Shaping a minibinder for a Neptunomonas acetyltransferase

A phenylalanine sits in a loop of the target, the ribosomal-protein-alanine N-acetyltransferase from Neptunomonas, beside strands that mix greasy and charged side chains. A 67-residue minibinder is placed against this surface. Every complex here is a computed model, and every outcome is a prediction drawn from such models.

Target sequence: MDVKRVVTLTEELLPQLLALGADAMQEDAWSATQIAQQLARPRSINIGVFVEAQLVGFVFATYLFDEAELLQIGTTGSMRGSGLGKALLLALAERLQAEEVTRLMLEVRSSNTAALALYQRAGFAQDGRRKGYYAAPNESGEREDAVLMSSPVSAVLTSLGN

Starting binder: MSKAEEVAKEIARKLREKGEDPEDVIDEIKMIIVFRLIEPRSPRVRKLSDEIVEFTIDGEVFRERYR

Backbone model:
């Protein structure tokens, strides 16, 4: 029984979110304070996916006017390749459409090939590239480029929907 | 009119249409500016008064009515 249950994330789920974030994002994981702030943020969309009793994926977004930004998306490593990223993006696009948001934007490290592939399948196009945008994880590393991508919300729904 | 000025005027218009206070949505406005202009430096946004919002984009300053 592989039923994915989409939920709105709330503060009651913070311990599970913190654990999932550490699993899914590793060095990019948000702190408990950052997650709590996101969950309390006006004009935010915070979606989780359960499989049985386990929270296995999440996405955080904000919106203003008819535009939104996907801030972070993560899935448990044990379920990689099971369509969780697709399910999360589709759910986000459905919530954005209900809010009359028409454009979804994101920034992603140029080295994050898995995320880039997911976004391309979801209908995102590259708007630009900013060299040296991301700081290196440590002082000895090179700065990393950001890829700026966006999609009409309708295109995400079409690309990932039935 | 520069592209930066066009974006500033559009954001001020949308704030007015939606009744949003710029001080409440500064981070979201910065996000929009970044994606419209692919700006190498962080834009700055501040509320000057109950009617005027100020944008600083690549060293240029634009003051627009949002109310």
């Amino acid at each position: 029984m592989d039923v994915k249950r989409v939920v709105t994330l709330t503060e009651e789920l913070l311990p599970q979110l913190l654990a999932l974030g550490a699993d899914a994002m590793q060095e990019d994981a948000w702190s408990a304070t950052q997650i709590a702030q996101q969950l309390a943020r006006p004009r935010s969309i915070n979606i989780g996916v359960f499989v049985e009793a386990q929270l296995v994926g999440f996405v955080f977004a904000t919106y203003l006017f008819d535009e939104a930004e996907l801030l972070q998306i993560g899935t448990t490593g044990s379920m990689r390749g099971s369509g969780l990223g697709k399910a999360l993006l589709l759910a986000l696009a459905e919530r954005l459409q209900a809010e009359e948001v028409t454009r979804l934007m994101l920034e992603v490290r140029s080295s994050n090939t898995a995320a880039l592939a997911l976004y391309q399948r979801a209908g995102f196009a590259q708007d630009g590239r900013r060299k040296g945008y991301y700081a290196a994880p440590n002082e000895s590393g090179e700065r990393e480029d950001a890829v700026l991508m966006s999609s009409p919300v309708s295109a995400v729904l079409t690309s990932l929907g039935n | 009119m520069s592209k930066a000025e066009e974006v500033a005027k559009e954001i001020a218009r949308k704030l007015r249409e939606k009744g949003e206070d710029p001080e409440d949505v500064i981070d979201e406005i910065k996000m929009i500016i970044v994606f419209r202009l692919i700006e190498p430096r962080s834009p700055r946004v501040r509320k000057l008064s109950d009617e005027i919002v100020e944008f600083t984009i690549d060293g240029e300053v634009f003051r627009e009515r949002y109310r």

The binder's first helix meets that phenylalanine, the target's Phe65, while its second helix and the following loop run across the strands. Each variant makes replacements in the incumbent, the best binder so far, and is compared with it.

What happens with tryptophan's smaller aromatic cousin, tyrosine, in place of Lys18 in the binder's first helix? Result: The variant ranks far lower. Lys18 lies against the target's Phe65, but with tyrosine the complex has no reliable modelled arrangement. A rigid ring may fit poorly where a slender, flexible chain rests.

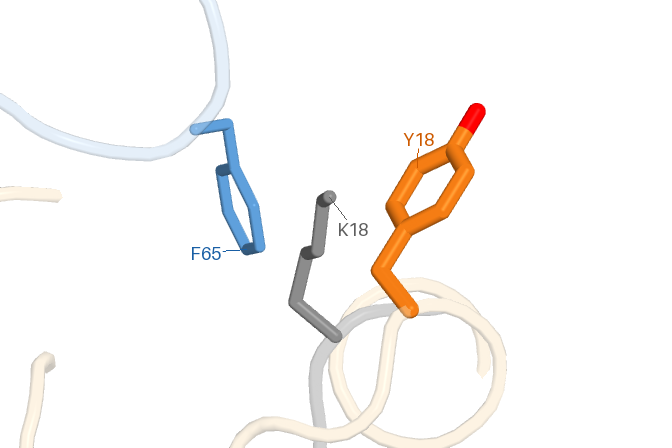
Tyrosine in place of Lys18 near the target's Phe65, with the old side chain gray, the new one orange and target residues blue, as in all close-ups. Dashes in these pictures mark polar contacts in a single prediction; the discussion ignores those that don't recur across predictions.

How does isoleucine fare in place of Val34, in the second helix? Result: The ranking hardly moves, and the incumbent stays. Valine grazes the target's Glu107, Arg130 and Leu148, and isoleucine only the latter two. The binder's Met31 also loses touch with the target's Met105. The extra carbon seems to find nothing useful to fill.

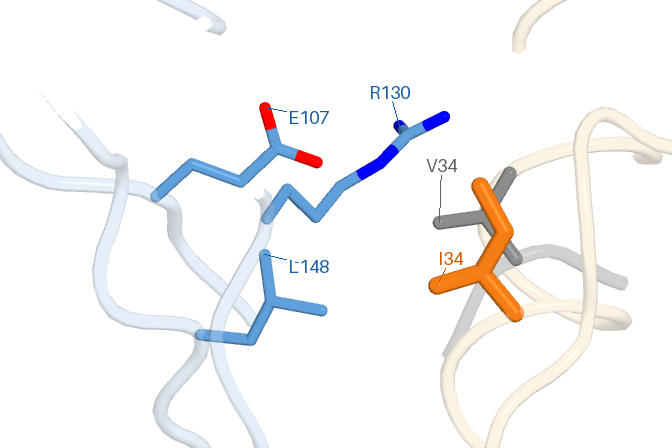
Isoleucine in place of Val34, with the target's Glu107, Arg130 and Leu148.

What about asparagine in place of Glu20, in the loop between the helices, plus glutamate in place of Met31 in the second helix? Result: Predicted binding is much weaker, with no dependable placement of the binder. Glu20 forms a salt bridge with the target's Arg43, and Met31 rests on the target's Ala68, Glu69 and Met105. Removing the first charge or putting an acid beside Glu69 could each be responsible.

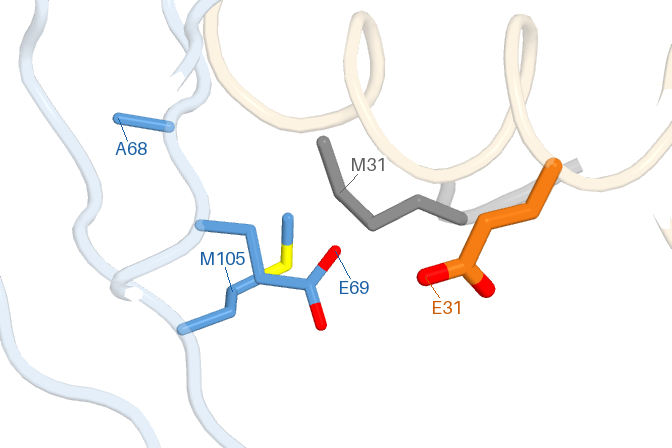
Glutamate in place of Met31, laid onto the earlier design's pose, with the target's Ala68, Glu69 and Met105.

What follows from phenylalanine in place of Met31 and threonine in place of Ile38, in the loop after the second helix? Result: The prediction is essentially level, so neither is kept. The new ring trades the target's Ala68 for Leu106 and Glu107, and the binder's Phe35 moves from Glu107 toward the target's Asp127, Met149 and Ser150. Isoleucine packs against the target's Asp127 and Leu148, whereas threonine only brushes Asp127. Gains and losses may cancel.

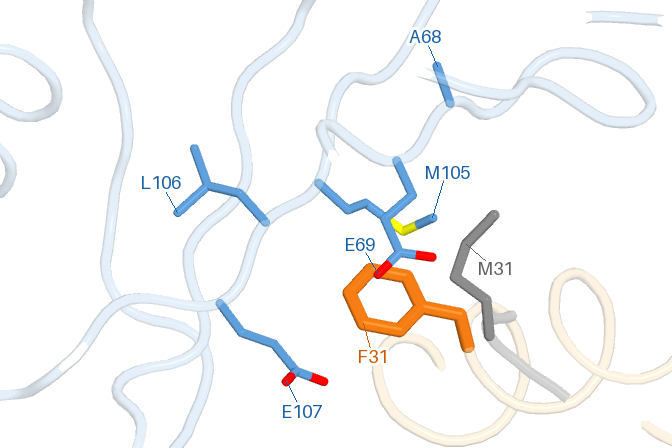
Phenylalanine in place of Met31, with the target's Ala68, Glu69, Met105, Leu106 and Glu107.

How does the binder respond to tyrosine in place of Ile32 in the second helix and tryptophan in place of Pro40 in the following loop? Result: It comes out far behind, and its position becomes uncertain. Ile32 nestles against the target's Phe65 and Glu67, while Pro40 skims the target's Arg130. Tyrosine may crowd the interface, or the loop may need proline's stiffness.

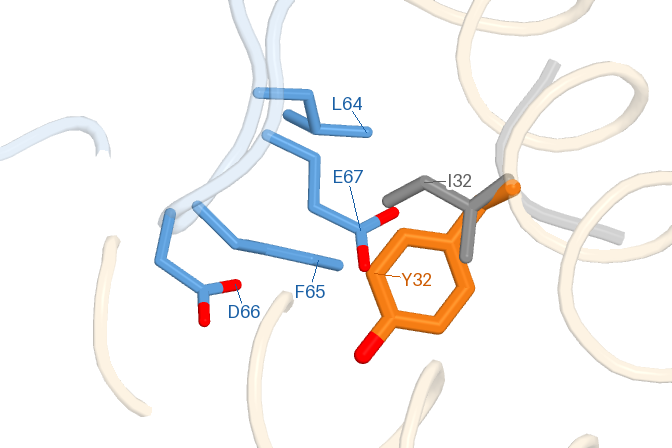
Tyrosine in place of Ile32, with the target's Leu64, Phe65, Asp66 and Glu67.

What does glutamine do in place of Leu15, in the first helix? Result: This is expected to reduce affinity sharply. Leucine presses on the target's Phe65, and with glutamine no convincing complex emerges. A polar amide probably makes a poor partner for the ring here, and may also unsettle the binder's own packing.

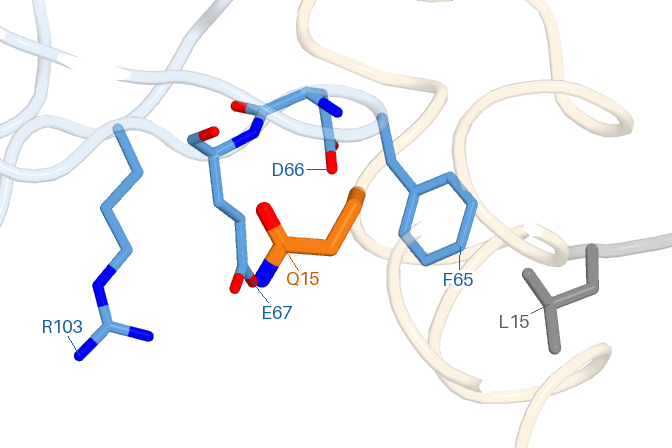
Glutamine in place of Leu15, laid onto the earlier design's pose, with the target's Phe65, Asp66, Glu67 and Arg103.

What about threonine in place of Ile26 in the second helix, with alanine in place of Glu39 in the following loop? Result: The pair ranks far lower and yields no trustworthy pose. Ile26 has no consistent contact with the target, while the backbone of Glu39 hydrogen-bonds to the target's Arg130. This variant cannot separate their effects.

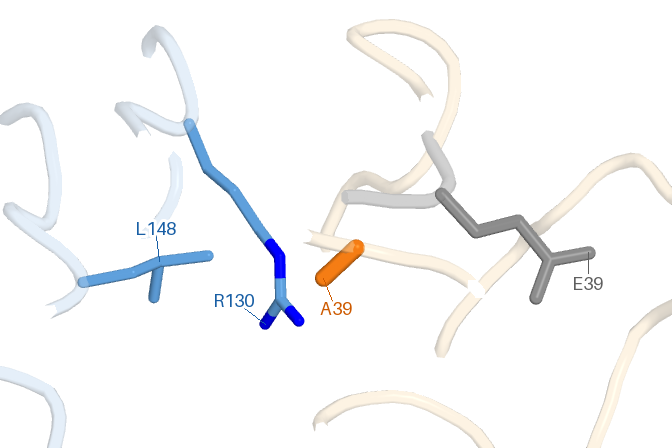
Alanine in place of Glu39, with the target's Arg130 and Leu148.

And alanine in place of Glu39 alone? Result: It comes out ahead in the prediction and becomes the incumbent. The backbone bond to the target's Arg130 disappears and nothing lasting replaces it, so contacts do not explain the gain. The comparison implicates threonine in the previous setback, perhaps because Ile26 supports the binder's fold.

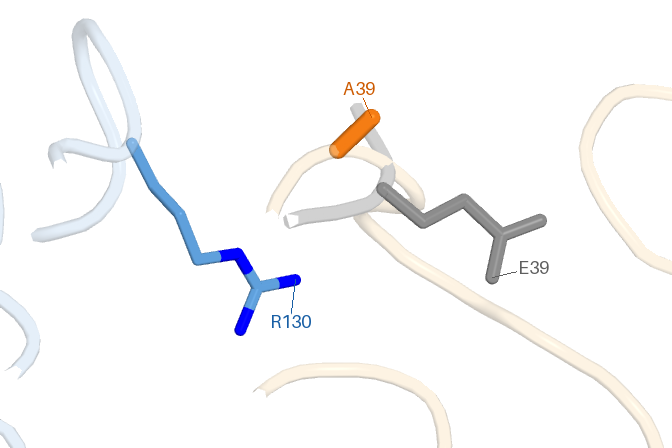
Alanine in place of Glu39, with the target's Arg130.

What comes of histidine in place of Phe35 in the second helix, with leucine in place of the new Ala39? Result: Predicted binding is stronger, and both are carried forward. Histidine keeps phenylalanine's contacts with the target's Met105, Leu106 and Leu148, giving up Glu107. With leucine, the backbone bond to the target's Arg130 returns. A polar ring may suit this partly charged patch, and leucine may steady the loop, but the credit cannot be divided here.

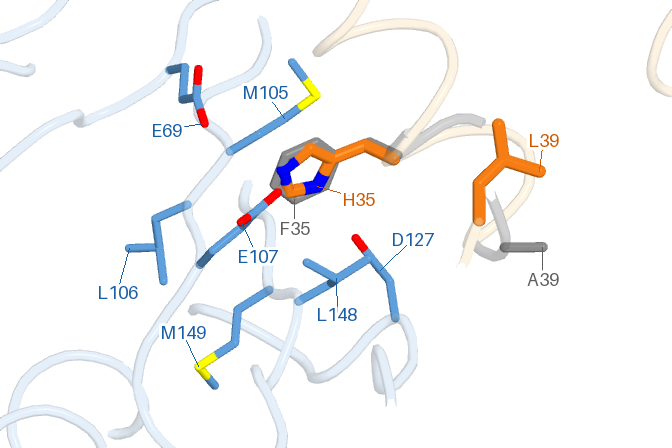
Histidine in place of Phe35 and leucine in place of Ala39, with target residues including Met105, Leu106, Glu107 and Leu148.

How does asparagine do in place of His35? Result: It ranks far lower. Of histidine's target partners, Met105, Leu106 and Leu148, only Met105 remains. The binder shifts, and its Glu28, Val34 and Ile38 lose contacts with the target's Thr62, Arg130 and Gly128, respectively. A small amide apparently cannot span the patch as a ring does.

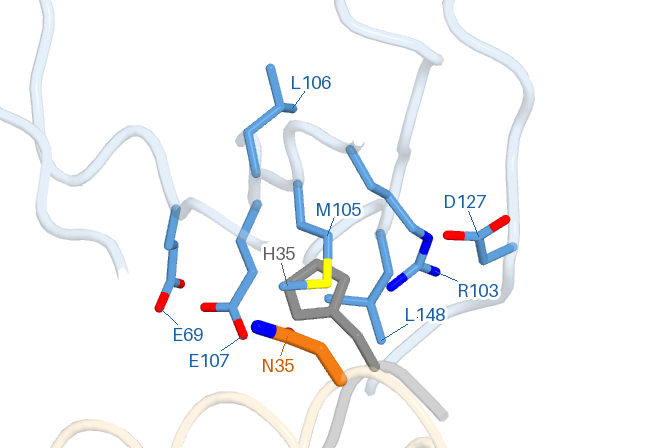
Asparagine in place of His35, with target residues including Met105, Leu106 and Leu148.

What about aspartate in place of Glu20 and asparagine in place of Ser42, both in loops? Result: Together they are expected to enhance affinity, giving a new incumbent. The shorter acid preserves the salt bridge to the target's Arg43. Asparagine hydrogen-bonds to the target's Arg130, which serine scarcely reaches, though the binder's Glu28 loses its bond to the target's Thr62. The new bond is a plausible contributor, but neither replacement is tested alone.

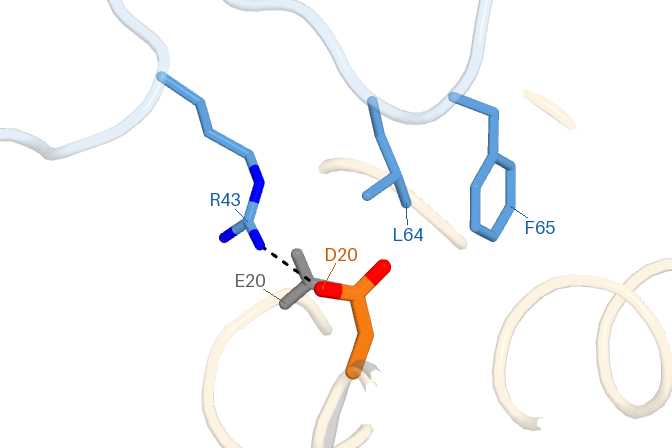
Aspartate in place of Glu20, with the target's Arg43, Leu64 and Phe65.

What happens with glutamine in place of Ile38 and alanine in place of the binder's Arg41, in the same loop? Result: The variant falls behind in the prediction. Glutamine keeps the target's Asp127 but loses Gly128 and Leu148, while position 41 stays marginal to the target's Arg130. The binder's His35 and Pro40 gain hydrogen bonds, but its Asp20 loses the salt bridge and its Ile32 leaves the target's Leu64. The added bonds seem not to repay these losses.

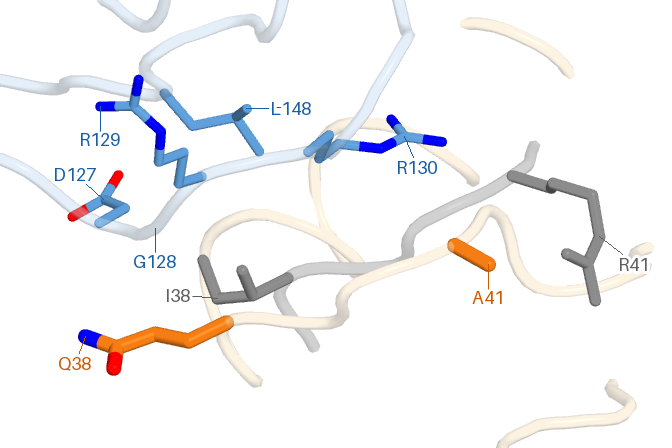
Glutamine in place of Ile38 and alanine in place of Arg41, with target residues including Asp127, Gly128, Arg130 and Leu148.

What does a return to alanine in place of Leu39 do? Result: Predicted binding is weaker. Alanine touches the target's Arg130, but the hydrogen bonds to it from this backbone and from the binder's Asn42 both vanish. Leucine may help position the loop, although glutamate's earlier showing indicates that the backbone bond alone is not enough.

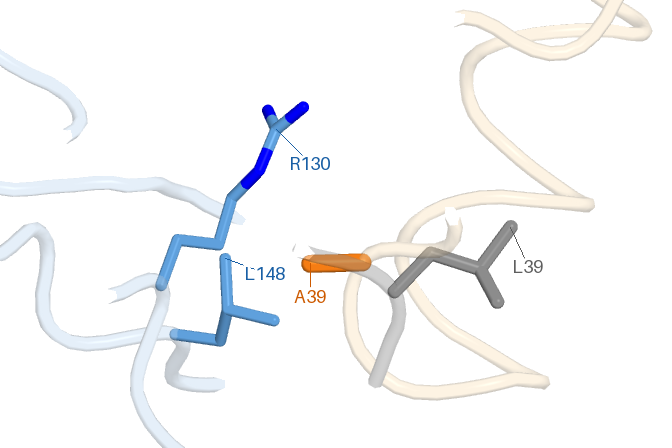
Alanine in place of Leu39, with the target's Arg130 and Leu148.

How does glutamine fare in place of Lys18? Result: Predicted binding is about unchanged, and lysine stays. Both lie against the target's Phe65, and the binder's Met31 picks up the target's Glu107. Given the tyrosine outcome, a flexible chain seems to matter more here than a positive charge.

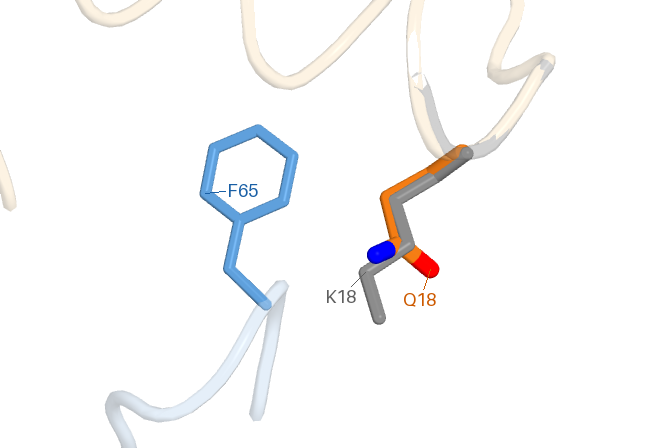
Glutamine in place of Lys18, with the target's Phe65.

What about proline in place of Asp27 and phenylalanine in place of His35, both in the second helix? Result: The variant ranks level with the incumbent and is not adopted. Proline, like aspartate, only skirts the target's Arg41. Phenylalanine covers histidine's partners plus the target's Glu107, while the binder's Ile38 loses the target's Gly128. Either ring appears workable.

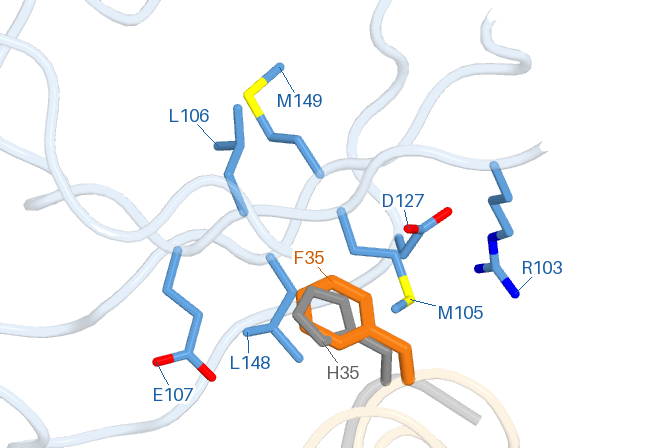
Phenylalanine in place of His35, with target residues including Met105, Leu106, Glu107 and Leu148.

What follows from isoleucine in place of Leu15 and arginine in place of His35? Result: The pair comes out far behind in the prediction. Isoleucine has only glancing contact with the target's Phe65, and arginine keeps the target's Met105 but loses Leu106 and Leu148. The binder's Ile38 also leaves the target's Gly128, though its Pro40 gains a backbone bond to the target's Arg130. Either loss of packing could matter.

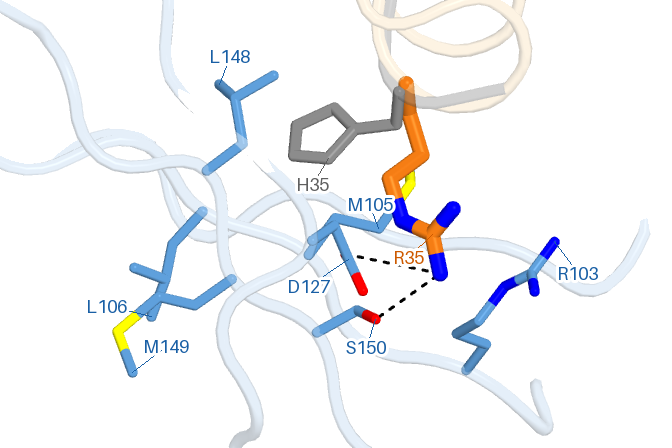
Arginine in place of His35, with target residues including Arg103, Met105, Leu106 and Leu148.

And isoleucine in place of Leu15 with glutamine in place of the binder's Arg41? Result: The ranking is about the same, so the incumbent stands. Isoleucine again loosens contact with the target's Phe65, position 41 still only brushes the target's Arg130, and the binder's Asp20 loses its salt bridge. Isoleucine thus seems tolerable, making arginine the likelier cause of the previous drop.

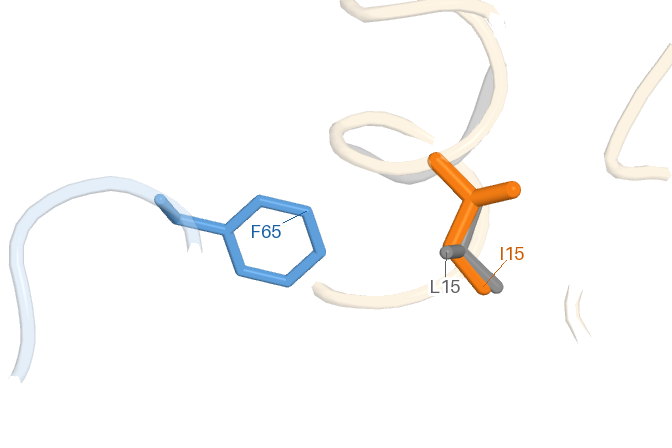
Isoleucine in place of Leu15, with the target's Phe65.

The best design overall carries Asp20, His35, Leu39 and Asn42. It ranks far higher than the start, and its interface is predicted with confidence.

Final binder: MSKAEEVAKEIARKLREKGDDPEDVIDEIKMIIVHRLILPRNPRVRKLSDEIVEFTIDGEVFRERYR

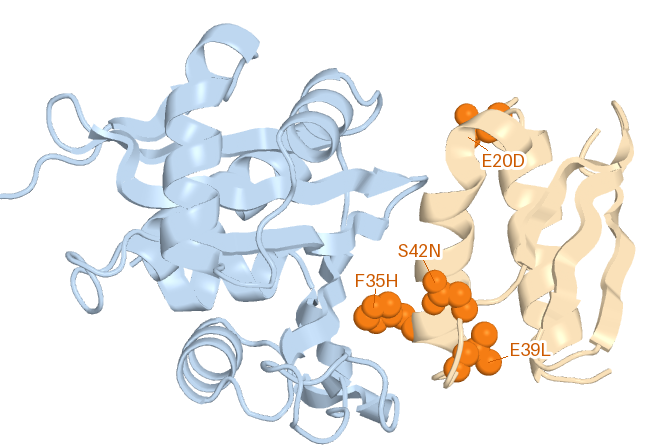
The whole final complex, with the target pale blue, the binder pale orange and side chains that differ from the start as orange spheres.

The predictions favor covering the target's Leu64 and Phe65 with aliphatic side chains, supplied by the binder's Leu15, Val25 and Ile32, with flexible lysine or glutamine at position 18. On the target's Met105, Leu106 and Leu148, they favor a ring at binder position 35, histidine or phenylalanine, with Ile38 alongside. Near the target's Arg130, the preferred loop carries Leu39 and Asn42, which hydrogen-bond through backbone and side chain, respectively.

Complementary charges complete the final model. The binder's Asp20 and Glu28 pair with the target's Arg43 and Arg41, and its Lys14 and Arg36 with the target's Asp66 and Glu67, although Arg36 also lies near the target's like-charged Arg103. Of these binder positions only 20 is varied, and its bridge can be lost with little predicted change.

The predictions argue against glutamine at binder position 15, tyrosine at 18 and asparagine at 35, and probably against arginine at 35 and threonine at 26. Glutamate at 31, tyrosine at 32 and glutamine at 38 also warrant caution, though each is seen only alongside another replacement.